Interviewer: The target is the ribonuclease VapC from Hyphomicrobiales: MTVVDASVAIKWFVEEPNSDAAREVLLTGGFLSAPMHVMAEVARGLLRRRRAGDLSSEDAKTVLARLPAMVALAPMQDPAPLAFDIADRAHVTIYDAFYVALADRQDDVLITADRRLCEGIAATPWEGRIQHLLERASPRGSIQDK
The starting design is an antibody Fv: VH: QVQLVQSGAEVKKPGSSVKVSCKASGGTFKNLLISWVRQAPGQGLEWMGWILPSYGTANYAQKFQGRVIITADESSNTAYMELNSLKSEDTAVYYCAKYRFESRGGVIIDYDFALDIWGQGTMVTVSS VL: DIVLTQTPLSLPVSLGDQASISCRSSQSLVENNGLTYLHWYLQKPGQSPKLLIYKVSDRASGVPDRFSGSGSGTDFTLKISRVEAEDLGVYFCSQSIRSARTTFGAGTKLELK

Structure prediction before any mutation:
Amino acid sequence: MTVVDASVAIKWFVEEPNSDAAREVLLTGGFLSAPMHVMAEVARGLLRRRRAGDLSSEDAKTVLARLPAMVALAPMQDPAPLAFDIADRAHVTIYDAFYVALADRQDDVLITADRRLCEGIAATPWEGRIQHLLERASPRGSIQDK
Amino acid sequence: QVQLVQSGAEVKKPGSSVKVSCKASGGTFKNLLISWVRQAPGQGLEWMGWILPSYGTANYAQKFQGRVIITADESSNTAYMELNSLKSEDTAVYYCAKYRFESRGGVIIDYDFALDIWGQGTMVTVSS
Amino acid sequence: DIVLTQTPLSLPVSLGDQASISCRSSQSLVENNGLTYLHWYLQKPGQSPKLLIYKVSDRASGVPDRFSGSGSGTDFTLKISRVEAEDLGVYFCSQSIRSARTTFGAGTKLELK
């Protein structure tokens, strides 16, 4: 299963730069997964938008209720040892390392909109486990001639 | 609100191609997801594929893979479906339709993917 | 791909009758959130299909309350409590999952006896 993080998932619900690319991941990615803490990270982003006056509390709660239908939530205990090793060896937080660890365990990739996370994983053994949202390879090649 | 208006009926020879247009009006083309569905005379509905016009990505039903090309031109708010190597069994009415996204206050709160707005249909007749 | 089997294929009725149409899926349509993305369309003669019911039981805008949808897992039903002349046509069930790939049942023709 392809892994997504909160930087991608929030773009499905709240119109932001590159929301179109995030929707394409949703529509073509098959089954998507994320570690359980993605719920807290999306909630933090929604709360920020709520406090800025950009959405209602009820709409934020509706989004949180819908997210598990879009993304399979993985238990944190299985990827945790690998996440620790990644965070110990790379310039990333332990929270971000869980996404990379899950992708590695699933023999798949993390798609993220966070360039600093991509940079932190570059030049590590896990560089092949992460793709930026705008730089990911198409699973079918070119569908439309430009 | 949004309306989908399709190009007119076509008569084609076997082995040729057809390109049907679907123009969105009365709303924004951004964030639309457009489906193509066909119906042979007296038959049921058959999904052909979809396109996300703002990104240009299309997805096809296995039956049509390699024969259908779905494209969009965001500047003209128009999606296209091209079916190649036409056979008599491709005689059908071709519909475009949009998928439903539930929005509230500029936030999308559900992706239910029901087809809530349909074009009027385009009859394509393939005869020798 | 998911296969939807509709029964009956033809349903003769008299006006005022109750009607019931079945849709059976080759696999469960229940998503992780407990929601089920099964939809019903009505196509009247000479017209495009129109959305009738979405997510099993939610009526589209302007759909009368004599239409109801129910079901779970693999078995779904559309009921019309009192058939009116405007209800005649072909009913299709459809599924869509988060990938937007759509499957239709073969249709059920609701027609006068």
With residues numbered sequentially along each chain, how does it sit?

Designer: All structures and binding effects here are computed predictions, not experimental measurements. Heavy-chain CDR-H2 lies against the target helix carrying D20, E24 and L27. In CDR-H3, Y111 nestles among target W12, R23, L26 and M70, while R104 and D110 form salt bridges with target D59 and R66. The light chain touches target F31 and A69.

Interviewer: What does heavy-chain G56L do in CDR-H2?

Designer: It is predicted to weaken binding. The glycine has no steady target contact, and with leucine the complex has no reliable pose. Contacts don't explain this, though the loop may need glycine's flexibility.

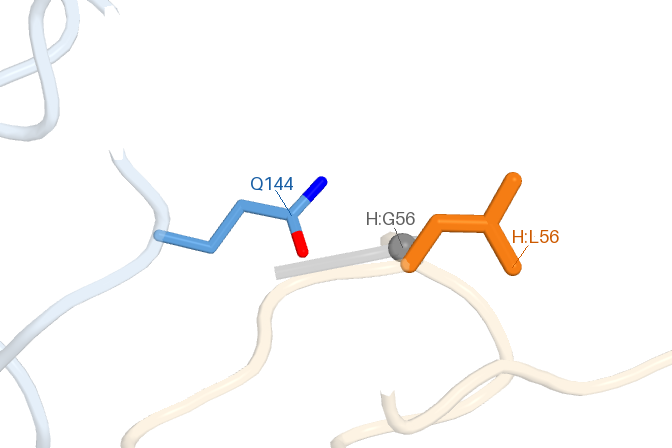
Heavy-chain G56L is shown with target Q144, with the old side chain gray, the new one orange and target residues blue. Here and below, any dashes link polar atoms that lie close in one sampled model; the text counts only contacts that most of the models share.

Interviewer: And heavy-chain N31H+W50Y with light-chain E31F+S99W?

Designer: Predicted binding is reduced. Originally, heavy-chain N31 hydrogen-bonds to target R23 and W50 rests on L27 and T28, while light-chain S99 grazes L27 and E31 has no steady partner. The candidate's placement is uncertain, so no single mutation can be blamed.

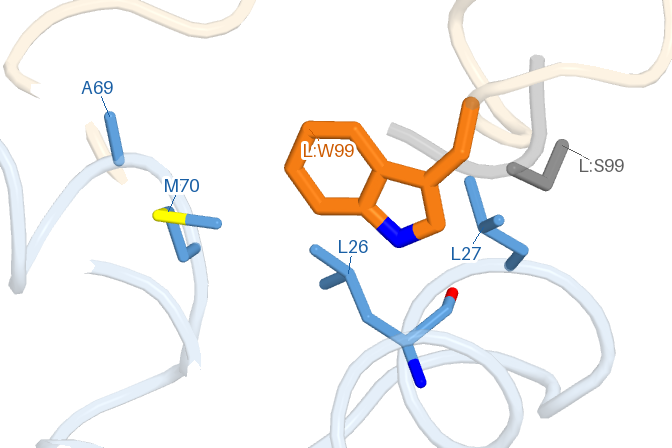
Light-chain S99W is shown with target L26, L27, A69 and M70.

Interviewer: How about heavy-chain N59E with light-chain R98W?

Designer: Predicted binding is essentially unchanged. The glutamate gains a contact with target T28, while the tryptophan loses the arginine's contact with target F31. These may cancel, or both may matter little. The start remains the running best.

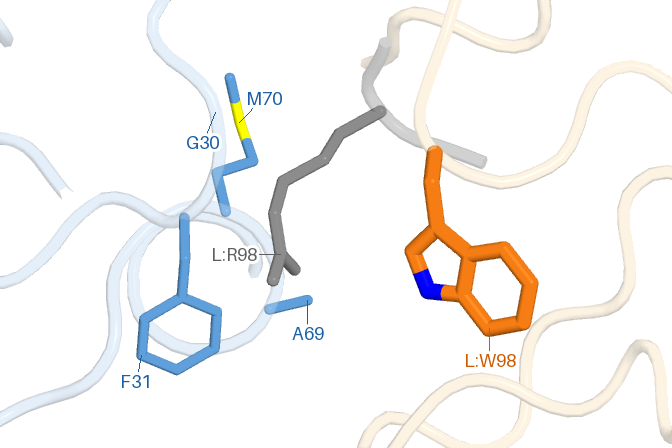
Light-chain R98W is shown with target G30, F31, A69 and M70.

Interviewer: What about heavy-chain Y111D+F113M with light-chain N33H+R98K?

Designer: A large predicted loss, with no dependable pose. The replaced heavy-chain aromatics cover target W12, L26, L27 and M70, and the light-chain pair touch A69 and F31. Putting aspartate into Y111's mostly hydrophobic site is a plausible cause, but it isn't isolated.

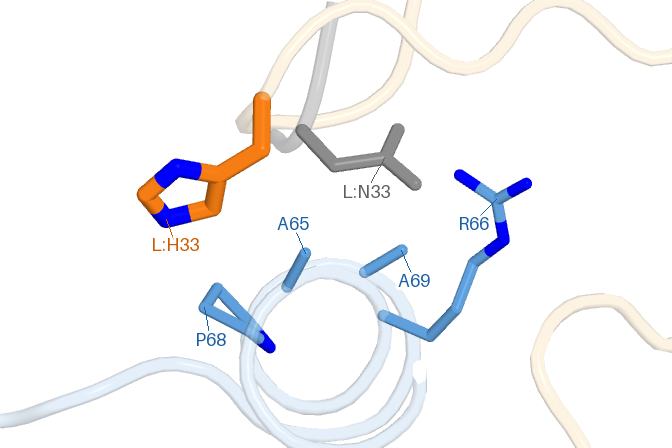
Light-chain N33H, laid onto the earlier design's pose, is shown with target A65, R66, P68 and A69.

Interviewer: And heavy-chain A58W+F101D+I108F with light-chain E31M?

Designer: That candidate is much less likely to bind, by the model. Beforehand, heavy-chain I108 makes a backbone hydrogen bond with target F13, F101 brushes R23, and the other positions lack steady contacts. The new pose is too uncertain to explain the loss.

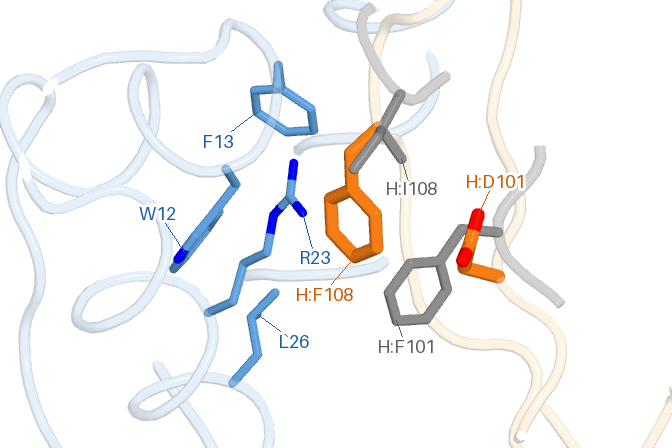
Heavy-chain I108F+F101D is shown with target W12, F13, R23 and L26.

Interviewer: What happens with heavy-chain Y55R in CDR-H2?

Designer: It is predicted to strengthen binding greatly. Arginine keeps the tyrosine's packing against target D20, A21 and E24 and adds a salt bridge to E24. A long, positive side chain appears to suit this acidic helix face. Heavy-chain S54 now meets D20, T57 hydrogen-bonds to E24, and Y111 to R23. This becomes the running best.

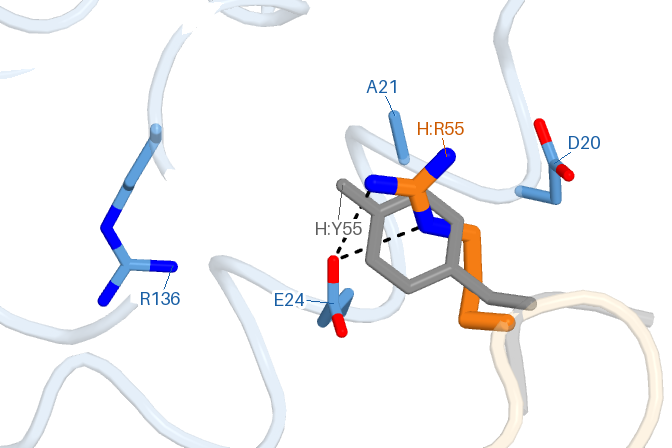
Heavy-chain Y55R is shown with target D20, A21, E24 and R136.

Interviewer: And heavy-chain S54A next door?

Designer: The model sees no real change in binding. Alanine sits against target D20 as serine does, suggesting the hydroxyl is dispensable. Heavy-chain D110 and light-chain L35 gain packing on target R66, but the mutation isn't kept.

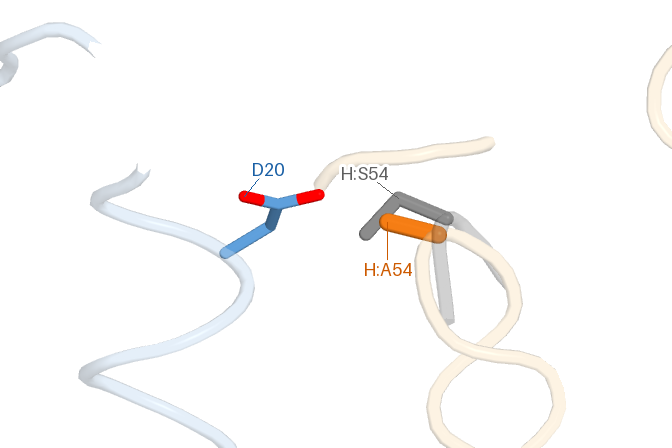
Heavy-chain S54A is shown with target D20.

Interviewer: What does light-chain N33V do in CDR-L1?

Designer: Predicted binding stays about level. Valine keeps the contact with target A69 and adds P68, a reasonable nonpolar match that brings no clear benefit alone. The running best stands.

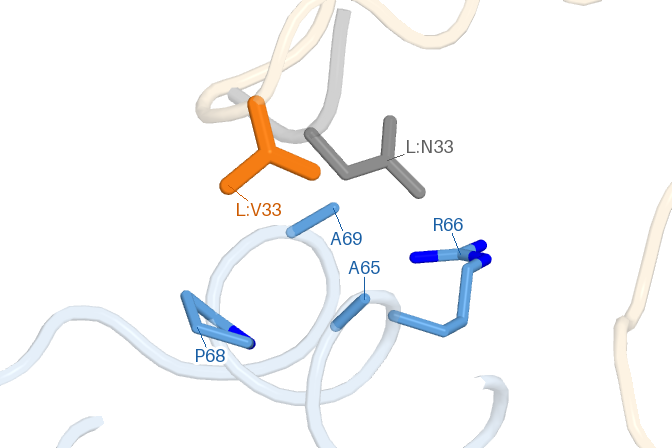
Light-chain N33V is shown with target A65, R66, P68 and A69.

Interviewer: How does heavy-chain N31R+I108S+D110M with light-chain A100Y fare?

Designer: Predicted binding is about the same, although the pose shifts. Heavy-chain M110 trades the aspartate's salt bridge with target R66 for packing on W12, R23, L26 and M70. R31 leans on target R23 instead of hydrogen-bonding, and S108 keeps the backbone bond to F13. Heavy-chain R104 lets go of target D59, which G106 and V107 take up, and light-chain Y100 finds no steady partner. Gains may offset losses, and nothing is carried forward.

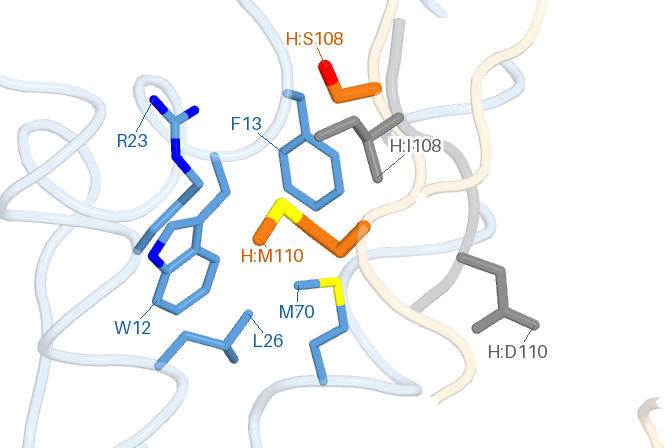
Heavy-chain D110M+I108S is shown with target W12, F13, R23, L26 and M70, with the old binder laid onto the new pose.

Interviewer: What about heavy-chain L52M+R55Y?

Designer: Predicted binding is sharply reduced. The pose moves, and methionine only skims target R23 and E24, where leucine packs. Tyrosine gives up the E24 salt bridge, and the hydrogen bonds that arrived with arginine disappear. That mirrors Y55R, though methionine may share the blame.

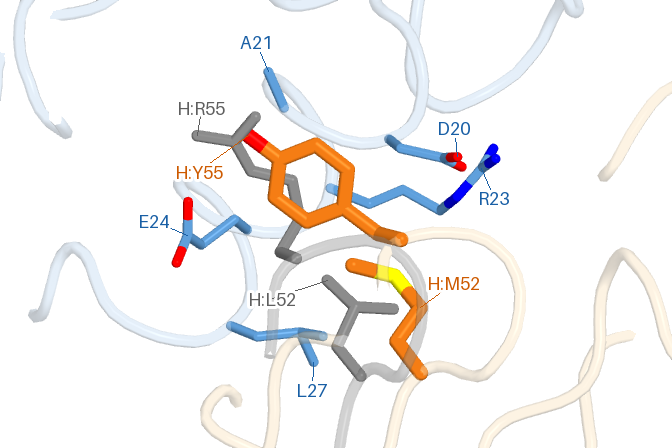
Heavy-chain R55Y+L52M is shown with target D20, A21, R23, E24 and L27.

Interviewer: And heavy-chain L52F+S54A with light-chain N33V+V56I?

Designer: A predicted gain, and the new running best. Heavy-chain F52 extends leucine's contact with target R23 and E24 to D20 and L27, while A54 eases away from D20. Light-chain V33 adds target P68, I56 has no steady contact, and R98 gains a hydrogen bond to the backbone of target M70. Since S54A and N33V are each neutral alone, the broad ring is the likeliest contributor, though that is an inference.

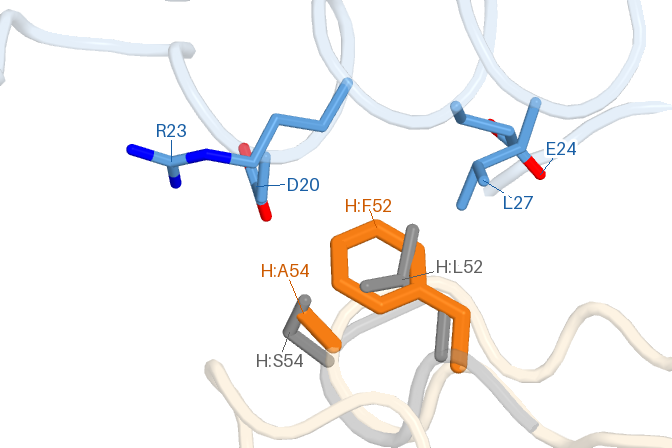
Heavy-chain L52F+S54A is shown with target D20, R23, E24 and L27.

Interviewer: What follows from heavy-chain L33W+I108Y+F113Y with light-chain L35Y?

Designer: They are predicted to weaken binding severely. Heavy-chain W33 and Y108 both reach target R23, and light-chain Y35 reaches R66, but heavy-chain Y113 loses phenylalanine's close fit on L27. Added bulk may crowd the interface, or the hydroxyl may suit that hydrophobic spot poorly.

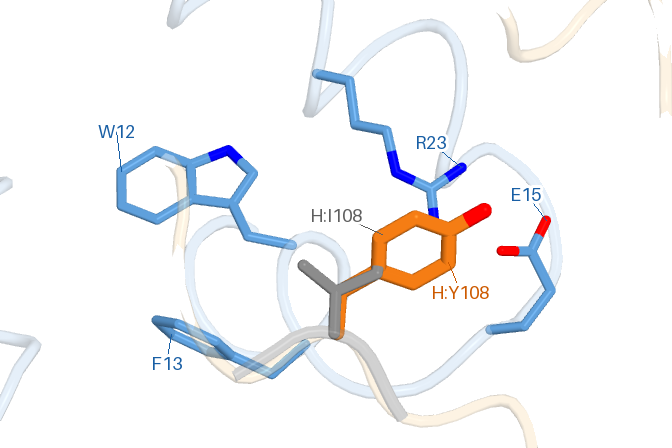
Heavy-chain I108Y is shown with target W12, F13, E15 and R23.

Interviewer: And heavy-chain G106K with light-chain I97D?

Designer: Predicted binding is improved, making this the running best. Neither original residue has a steady target contact. The lysine only brushes target F13 and E15, and the aspartate has no lasting partner, so direct contacts explain little. The effect may be indirect: light-chain V33 gains target A72 and G34 forms a backbone hydrogen bond with A69, although R98 loses its bond to M70.

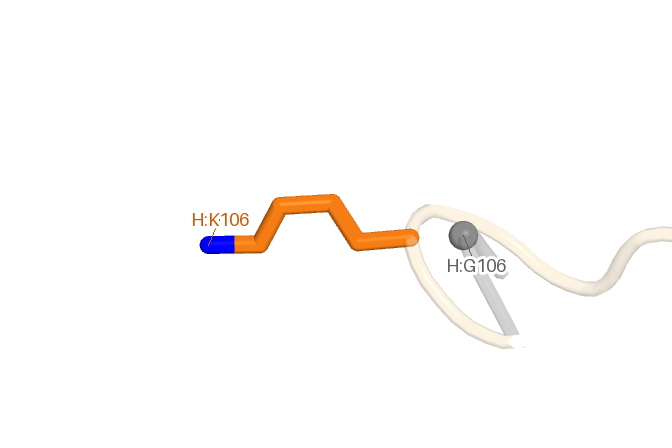
Heavy-chain G106K is shown with no target residue close enough to be drawn.

Interviewer: What about heavy-chain I109S with light-chain A100E?

Designer: Binding is much less likely, by the model. Isoleucine packs against target D59, T62 and V63, whereas the small, polar serine hardly reaches that helix. The glutamate grazes target L27 as alanine does, but brings charge to a hydrophobic residue. Light-chain G34 and S99 also lose hydrogen bonds to the target backbone. Either mutation could be responsible.

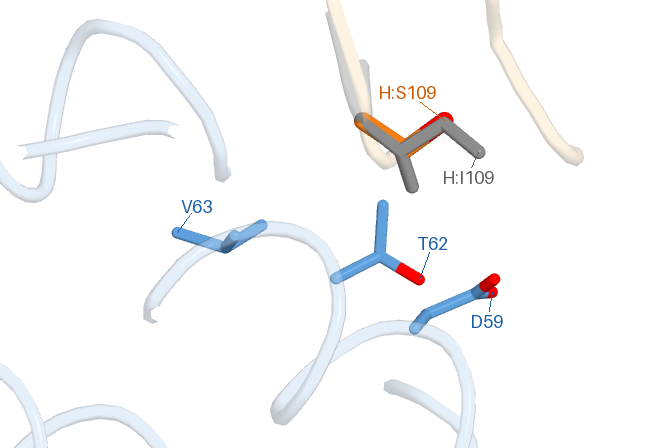
Heavy-chain I109S is shown with target D59, T62 and V63.

Interviewer: And heavy-chain F52L+R55Y+K106G+Y111F?

Designer: A large predicted loss. Leucine gives up target D20 and R23, tyrosine forfeits the E24 salt bridge, and glycine changes little contact. F111 still packs in the hydrophobic site but, lacking a hydroxyl, loses the hydrogen bonds to target R23 and the W12 backbone. With earlier mutations reversed too, its own cost is unknown.

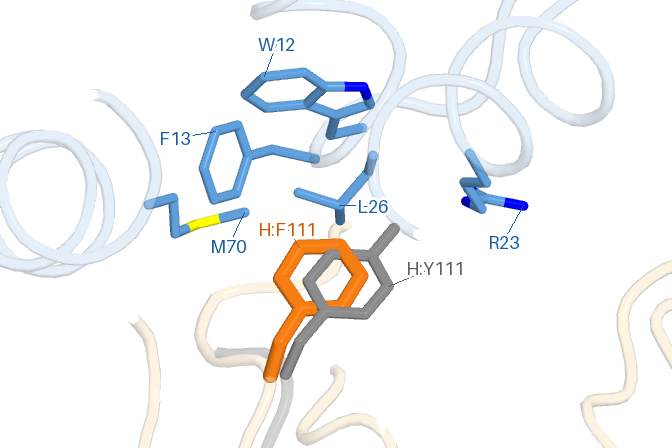
Heavy-chain Y111F is shown with target W12, F13, R23, L26 and M70.

Interviewer: Which design is best overall?

Designer: The one carrying heavy-chain L52F+S54A+Y55R+G106K and light-chain N33V+V56I+I97D. Its modelled interface is confident, and its predicted binding is far better than the start's.
Its sequence is: VH: QVQLVQSGAEVKKPGSSVKVSCKASGGTFKNLLISWVRQAPGQGLEWMGWIFPARGTANYAQKFQGRVIITADESSNTAYMELNSLKSEDTAVYYCAKYRFESRGKVIIDYDFALDIWGQGTMVTVSS VL: DIVLTQTPLSLPVSLGDQASISCRSSQSLVENVGLTYLHWYLQKPGQSPKLLIYKISDRASGVPDRFSGSGSGTDFTLKISRVEAEDLGVYFCSQSDRSARTTFGAGTKLELK

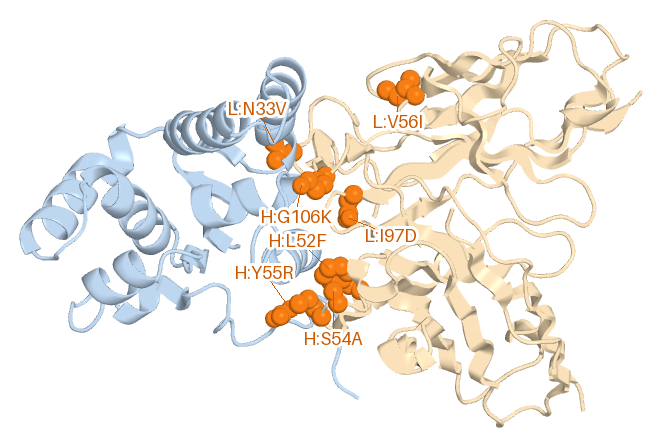
The final complex is shown with the target pale blue, the binder pale orange and side chains that differ from the start as orange spheres.

Interviewer: So what does this target want?

Designer: Most clearly, the predictions favor arginine at heavy-chain 55, pairing with target E24. With less certainty, they favor phenylalanine at heavy-chain 52 across the same helix, Y111 packing and hydrogen-bonding beside target W12 and R23, and hydrophobic I109 against T62 and V63. Heavy-chain L33, W50 and F113 cover target L27, while the light chain adds backbone-directed hydrogen bonds at L27 and A69. Heavy-chain 54 tolerates serine or alanine, and light-chain 33 asparagine or valine.

The predictions disfavor leucine in place of heavy-chain G56 and tyrosine at 55. From combined mutations, they also caution against making heavy-chain 109 or 111 small and polar, or crowding the interface with several larger aromatics at once.